# Designing a minibinder for dihydroneopterin aldolase

The binder covers a run of strands on dihydroneopterin aldolase from Alphaproteobacteria, along with a neighbouring helix and nearby loops. This surface mixes nonpolar side chains with acidic and basic ones.

Target sequence: MKTGNALRISEIPHSGIHFEEMTVSLRDHVLSAMIGIHDHEQLAEQRIRVNLELSRLCPVTDHEPERNTFGIDSLADLVEAIVGEGHTNLVESLAEKIAACCLDIPLSKSVRVRVEKLDIIEDAASVGIEIERRNEMEMTQ

Starting binder, 65 residues: MKKFKSLEEAREFFKELLRDNYEDSRVFIKLKGDDNEEYELDPASAEDDPEKIEKMLELLRRFFR

Structure prediction before any mutation:
């Protein structure tokens, strides 16, 4: 007989609730976007490829079913909505906007975003940016 | 289309093109070779692997002259 992890993280007397970390990924999501503020990019749709990894804390109790309804389709819808607003976004700004929207999802801890422009170089070259952002619910303000 | 003569020139162009000001961000490019393999150029780590650098320079000369 041995080994059990009683994970009590909070000192608050709400000990009937604990959190589990969940990761949701969007991989190789390709879509067309009107991206860029440079003159020639402003006039054309460009294909982009988005990859996301979102880490969230999900509250879990013995009496509640899993509430993980935020899946891949929800991330894809989020990206499509953000891109659909696209008027002057650079790849860098788009990545930051996606990250910010992801971190506004309740209980989100962190997100890693990669955004690539696929049509920059005719012979199958792409350029992109990767960022990682975190929510800081700190006490040390 | 921009043509590059060196790895350093390509790195600077792509960084300025993306206007990368973020401490945690990573600018990368991907080049596809003749065998459809993708090679990712990461300026922060390119010097750790001489064979990767040589392959990237080869691909850059092919695509950018």
């Amino acid at each position: 007989m041995k080994t059990g992890n009683a994970l009590r993280i909070s000192e608050i007397p709400h000990s009937g609730i604990h959190f589990e970390e969940m990761t949701v990924s969007l991989r190789d999501h390709v879509l067309s976007a009107m991206i860029g503020i440079h003159d020639h990019e402003q006039l054309a749709e460009q294909r982009i490829r988005v990859n996301l990894e979102l880490s969230r804390l999900c509250p879990v109790t013995d009496h509640e079913p899993e509430r993980n309804t935020f899946g891949i389709d929800s991330l894809a819808d989020l990206v499509e909505a953000i891109v659909g607003e696209g008027h002057t976004n650079l790849v860098e700004s788009l990545a930051e906007k996606i990250a910010a929207c992801c971190l506004d999802i309740p209980l989100s801890k962190s997100v890693r975003v990669r955004v690539e422009k696929l049509d920059i170089i005719e012979d199958a070259a792409s350029v992109g940016i990767e960022i990682e952002r975190r929510n800081e619910m700190e006490m040390t303000q | 289309m921009k043509k590059f003569k060196s790895l350093e020139e390509a790195r600077e162009f792509f960084k300025e093109l993306l206007r990368d000001n973020y401490e945690d961000s990573r600018v990368f490019i991907k080049l596809k070779g003749d065998d459809n393999e993708e090679y990712e150029l990461d300026p922060a780590s390119a010097e750790d692997d001489p064979e990767k650098i040589e392959k990237m320079l080869e691909l850059l000369r092919r695509f950018f002259r």

All structures and binding effects described here are computed, not measured. Each candidate is made from the running best and compared with it.

## The binder's strands and first helix

What follows from changing Glu38 to Phe in the binder's second strand, where the glutamate only grazes target Arg49? The candidate is predicted to bind better and becomes the running best. Phe38 packs on target Ala124, and binder Lys32 gains a hydrogen bond to the backbone of target Asp123. A ring probably suits this small nonpolar spot better than a charge does.

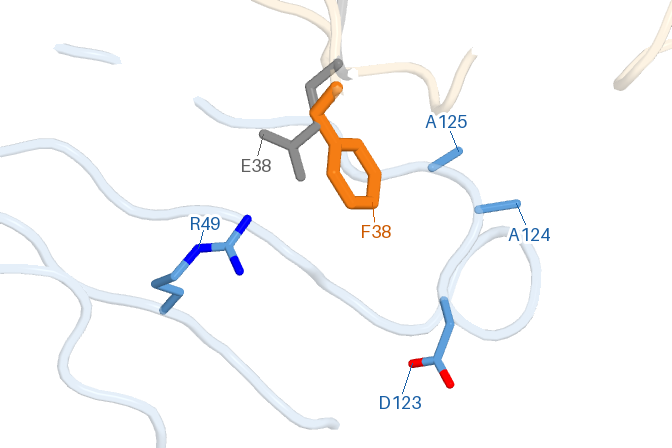
Glu38 to Phe near target Arg49, Asp123, Ala124 and Ala125, with the old side chain gray, the new one orange and target residues blue. Dashes in these pictures mark polar contacts in a single prediction; the text counts only contacts that most of the models share.

How does the binder fare with Leu18 to Met, Arg19 to Gly, Tyr22 to Val and Arg26 to Lys? On the target, Leu18 touches Val91, Lys117 and residues 127 to 129, Arg19 touches Leu90, Tyr22 covers Glu92 and Glu96, and Arg26 forms a salt bridge with Glu130. The set is predicted to be very harmful, and no reliable pose emerges. Smaller side chains at 19 and 22 may sacrifice packing, but no single edit can be blamed.

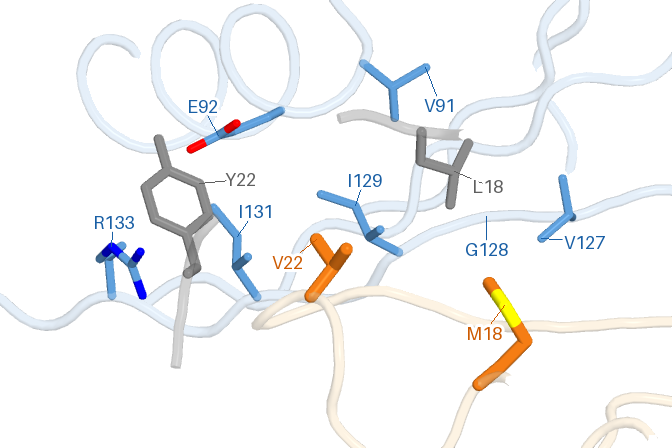
Leu18 to Met and Tyr22 to Val, overlaid on the earlier pose near target Val91, Glu92 and Ile129.

What about Phe14 to Lys, Arg26 to Asp, Val27 to Arg and Phe28 to Glu? Helix residue Phe14 rests on target Val127. In the first strand, Arg26 pairs with target Glu130, Val27 skims the target, and Phe28 lies across Arg114, Glu116 and residues 128 to 130. This candidate is predicted to bind far worse, with no dependable placement. Plausibly, charges substitute poorly for nonpolar packing, and Asp26 repels Glu130.

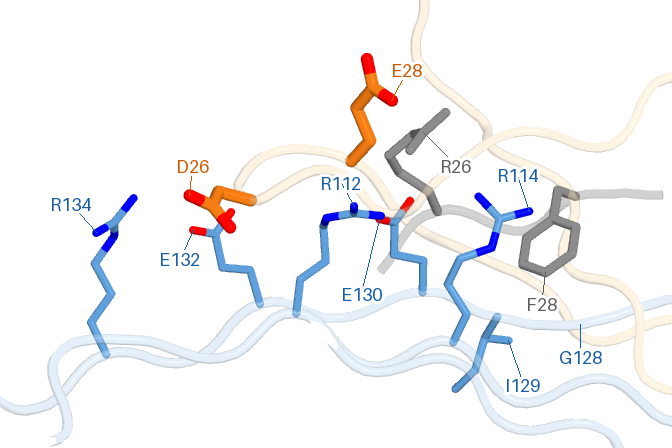
Phe28 to Glu and Arg26 to Asp, superimposed on the earlier pose beside target Arg114, Ile129 and Glu130.

What is the effect of Ile29 to Gly, Lys30 to Val, Lys55 to Ile and Arg65 to Asn? Ile29 brushes target Ser126 and Val127. Lys30 bonds to the Ser126 backbone and forms a salt bridge with Glu116, but sits near positive Arg49 and Arg114. Lys55 and Arg65 make no lasting contact.

The combination is predicted to bind far better and is carried forward. Val30 keeps the backbone bond, Gly29 and Asn65 touch only lightly, and Ile55 makes no steady contact. The pose shifts: binder Asp24 now pairs backbones with target Glu132, Asn21 packs on Arg133 and Val27 on Ile129, while Phe14 and Leu18 lose some packing. Reduced repulsion and longer strand pairing may explain the gain, though no edit is isolated.

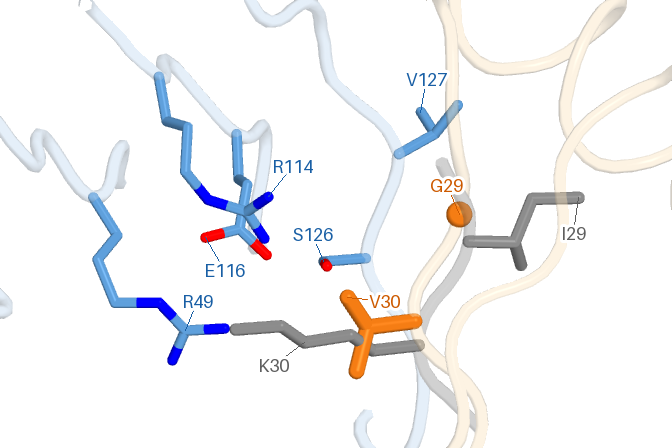
Lys30 to Val and Ile29 to Gly, with target Arg49, Arg114, Glu116, Ser126 and Val127.

## Along the paired strand

What happens with Asp24 to Gln, in the binder loop whose backbone bonds to target Glu132 and Arg133? The edit is predicted to be very harmful. Gln24 keeps those bonds, so the contacts do not explain the loss. Aspartate's charge may suit the nearby arginines better.

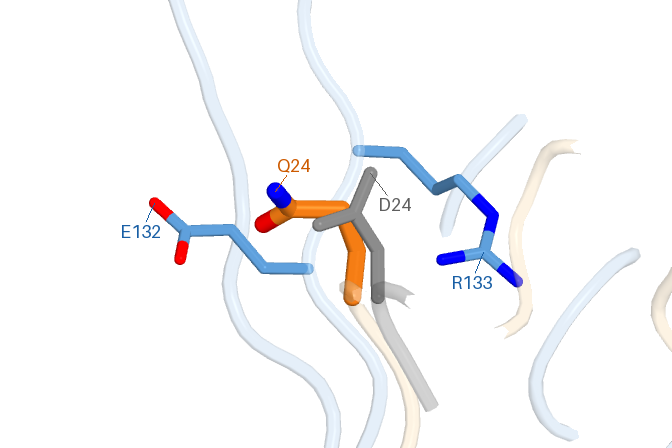
Asp24 to Gln beside target Glu132 and Arg133.

How do Lys2 to Arg, Phe28 to Tyr, Glu40 to Asp and Leu59 to Arg act together? Lys2 has no steady contact, Phe28 covers the target's strands, Glu40 forms a salt bridge with target Arg114, and Leu59 packs on Val127. The candidate is predicted to bind far worse and finds no convincing pose. A charge against Val127, an added hydroxyl or a shorter reach toward Arg114 could each contribute.

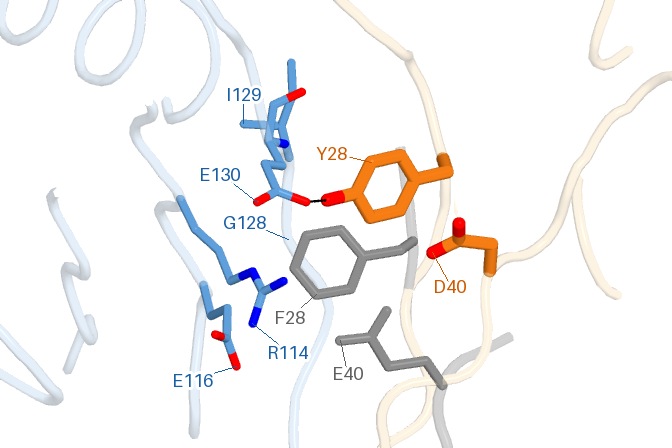
Phe28 to Tyr and Glu40 to Asp, near target Arg114, Glu116 and Glu130.

## The binder's third helix

Near the binder's end, Phe64 now packs on target Leu90, so what does Phe64 to Trp do? It is predicted to be very harmful. Trp64 makes only glancing contact with target Ile37, His38 and Leu90, suggesting that the larger ring cannot settle in the same place.

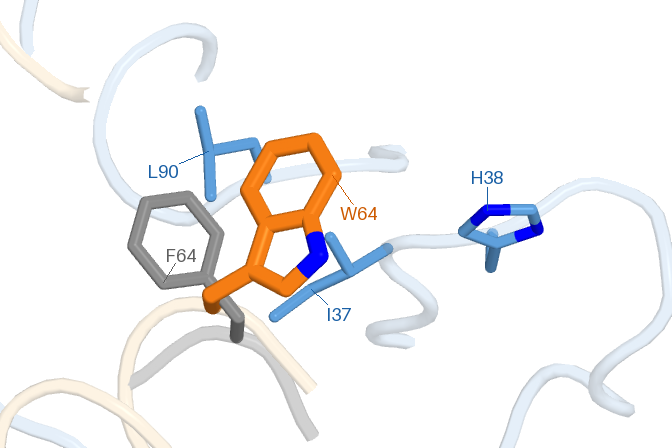
Phe64 to Trp, with target Ile37, His38 and Leu90.

And Phe64 to Tyr, which adds a hydroxyl to the ring resting on Leu90? This candidate too is predicted to bind far worse. Tyr64 merely brushes target Ile37 and Leu90, so the spot seems sensitive to both shape and polarity.

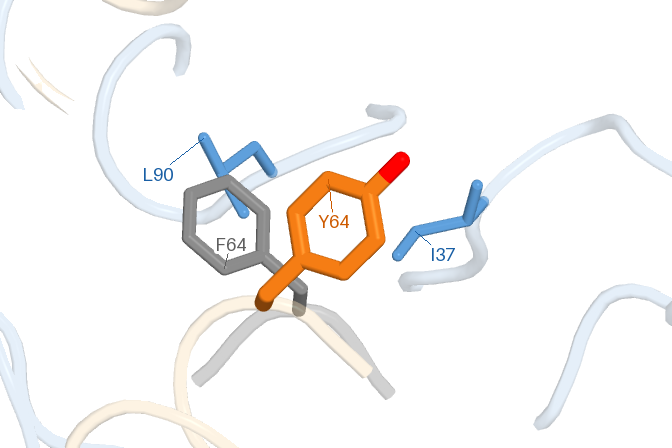
Phe64 to Tyr beside target Ile37 and Leu90.

What comes of Arg62 to Lys, where the arginine packs on target Ile120 and Ile121 and its backbone bonds to Lys117? The edit is predicted to be harmful. Lys62 retains the bond and the Ile121 contact but loses Ile120. It may cover this nonpolar loop less well.

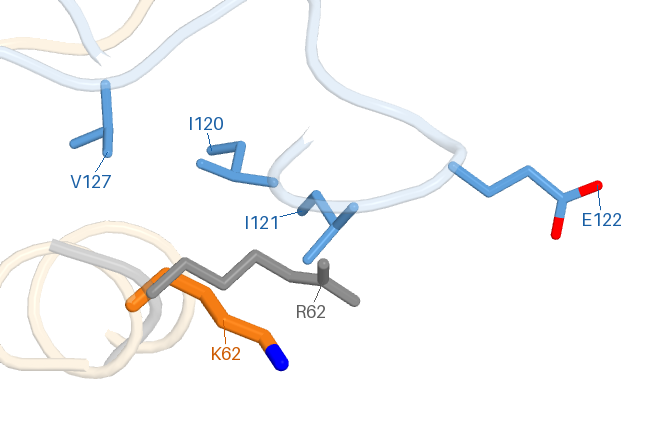
Arg62 to Lys near target Ile120, Ile121, Glu122 and Val127.

## Around the target's strands and Leu90

What does Phe28 to Gln do to a binder whose ring spans target Arg114, Glu116 and residues 128 to 130? The result is predicted to bind far worse, without a trustworthy pose. Gly128 has no side chain, and a flat, nonpolar ring probably fills the space above it as glutamine cannot.

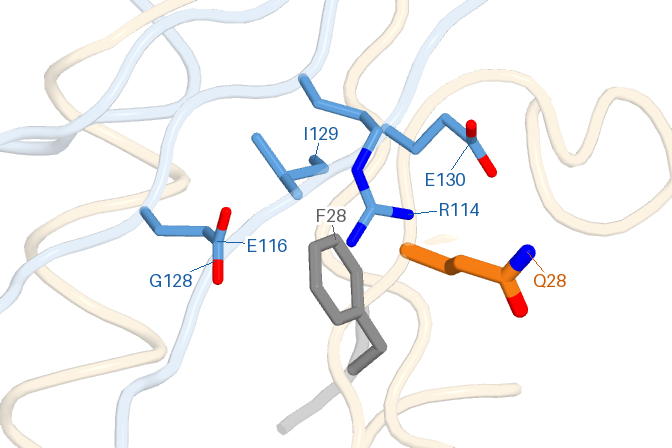
Phe28 to Gln, placed on the earlier pose with target Arg114, Glu116, Gly128, Ile129 and Glu130.

Leu17 in the binder's first helix also touches target Leu90, so how does Leu17 to Phe fare? It is predicted to be very harmful, leaving the binder's position uncertain. The rigid ring may crowd a space that fits leucine.

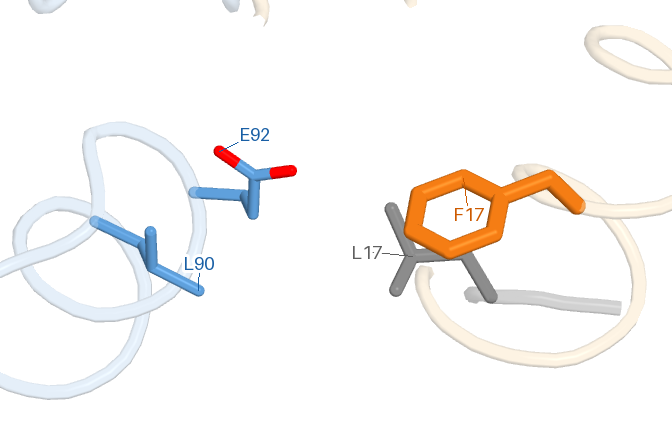
Leu17 to Phe near target Leu90 and Glu92.

What about Phe64 to Asp, replacing the ring on target Leu90 with a short acid? The candidate is predicted to bind far worse, and no reliable pose is found. Along with tryptophan and tyrosine, this suggests that the position needs a nonpolar side chain of about phenylalanine's size.

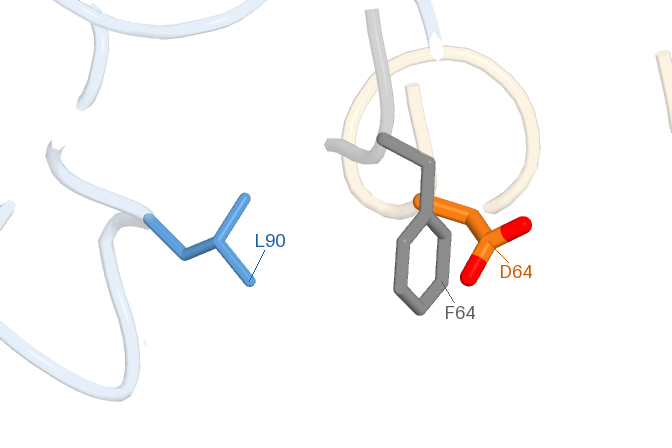
Phe64 to Asp beside target Leu90.

How does Val30 to Ile affect the binder strand, where valine pairs backbones with target Ser126? The edit is predicted to be very harmful. Yet Ile30 keeps that bond and adds backbone bonding and packing with target Ala125, while binder Leu59 gains target Ile121. These contacts leave the result unexplained.

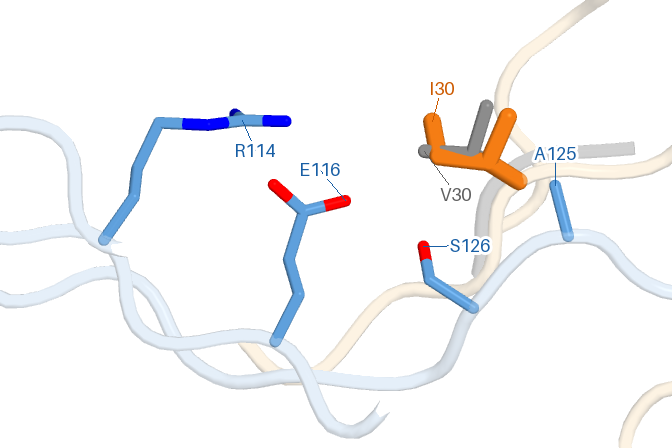
Val30 to Ile, with target Arg114, Glu116, Ala125 and Ser126.

## The helices and their flanking loops

What does Leu18 to Met do alone, now that the leucine packs on target Glu92? It is predicted to be helpful and joins the running best. Met18 stays on Glu92, binder Phe14 gains target Ile129, and Asn21 trades packing on Arg133 for a backbone bond to it and contact with Glu96. Val27 loses target Ile129, and Arg62 loses Ile120. Flexible methionine may let the helix settle differently. The earlier candidate containing this edit had other edits and a different starting pose.

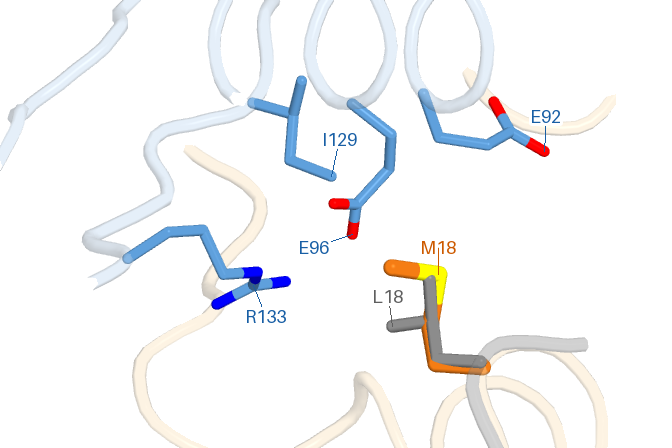
Leu18 to Met near target Glu92, Glu96, Ile129 and Arg133.

What follows from Met1 to Pro with Arg62 to Ile? Met1 has no steady contact, while Arg62 packs on target Ile121 and bonds to the Ile120 backbone. The pair is predicted to bind better and is kept. Ile62 packs on both isoleucines and bonds through its backbone to Lys117, whereas Pro1 makes no lasting contact. Binder Asn21 regains packing on Arg133, though several contacts fade, including Met18 on Glu92. Nonpolar packing at 62 is a likely reason, but neither edit is tested alone.

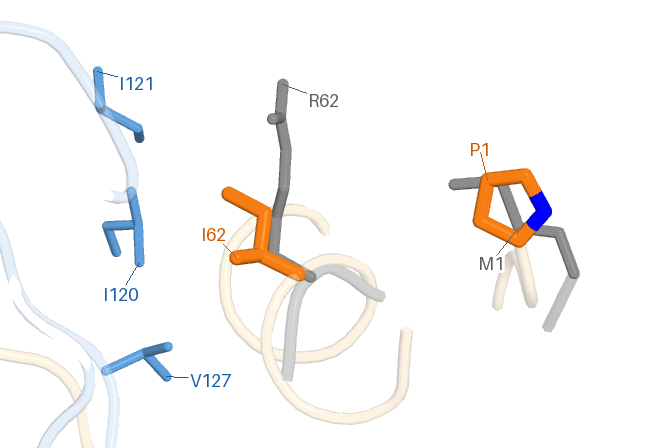
Arg62 to Ile and Met1 to Pro, with target Ile120, Ile121 and Val127.

How does the binder respond to Tyr22 to Pro, Asp24 to Asn, Leu59 to Ala and Phe63 to Leu? Tyr22 now has no steady contact. Asp24 bonds to target Glu132 and Arg133 and forms a salt bridge with Arg134, Leu59 touches Val127, and Phe63 covers Val91 and residues 127 to 129. The set is predicted to be very harmful, with no credible pose. Lost charge, thinner packing and a stiffer loop are all possible causes.

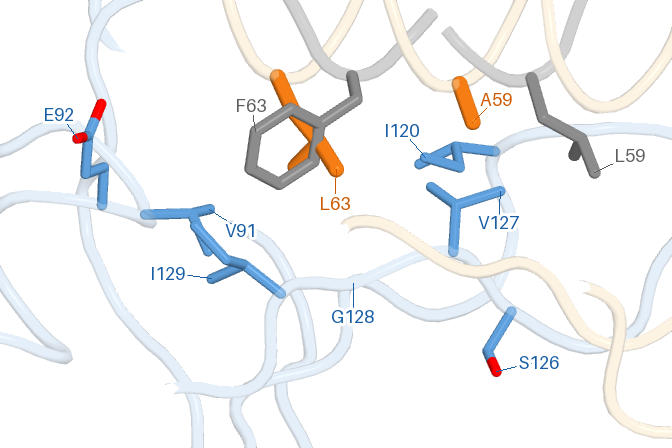
Phe63 to Leu and Leu59 to Ala, near target Val91, Val127, Gly128 and Ile129.

## What this target wants

The best design overall carries Pro1, Met18, Gly29, Val30, Phe38, Ile55, Ile62 and Asn65. It is predicted to bind far better than the start, with a confidently modelled interface.

Final binder: PKKFKSLEEAREFFKELMRDNYEDSRVFGVLKGDDNEFYELDPASAEDDPEKIEIMLELLRIFFN

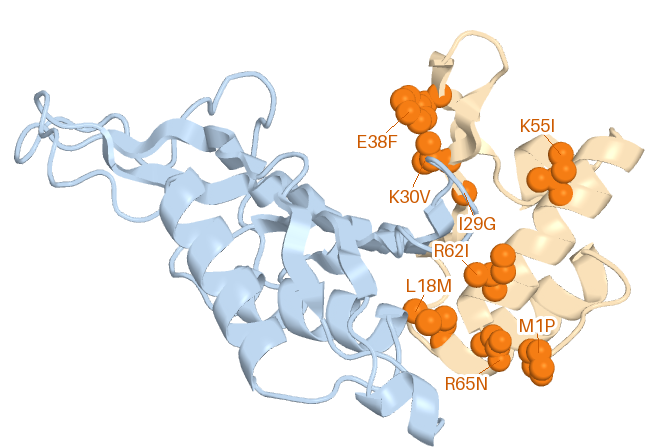
The final complex, with the target pale blue, the binder pale orange and side chains that differ from the start as orange spheres.

The predictions favor backbone pairing of binder positions 24, 26, 28 and 30 with target Glu132, Glu130, Gly128 and Ser126. Along that stretch they favor aspartate at 24, phenylalanine at 28 and compact valine at 30. Salt bridges flank the pairing, joining binder Asp24 to target Arg134, Arg26 to Glu130 and Glu40 to Arg114.

The favored helices supply nonpolar packing: binder Phe14 on target Ile129, Leu59 on Val127, Ile62 on Ile120 and Ile121, and Phe63 on Val91 and the paired strand. Support for these positions comes mostly from contacts and grouped edits. Single edits favor Leu17, Met18, Phe38 and Phe64, although only Leu17 among them holds a steady contact in the final model.

The predictions argue against polar replacements for Phe28 or Phe64, bulkier side chains at 17, 30 or 64, glutamine at 24 and lysine at 62. Even a conservative edit that adds contacts can be predicted to bind far worse here.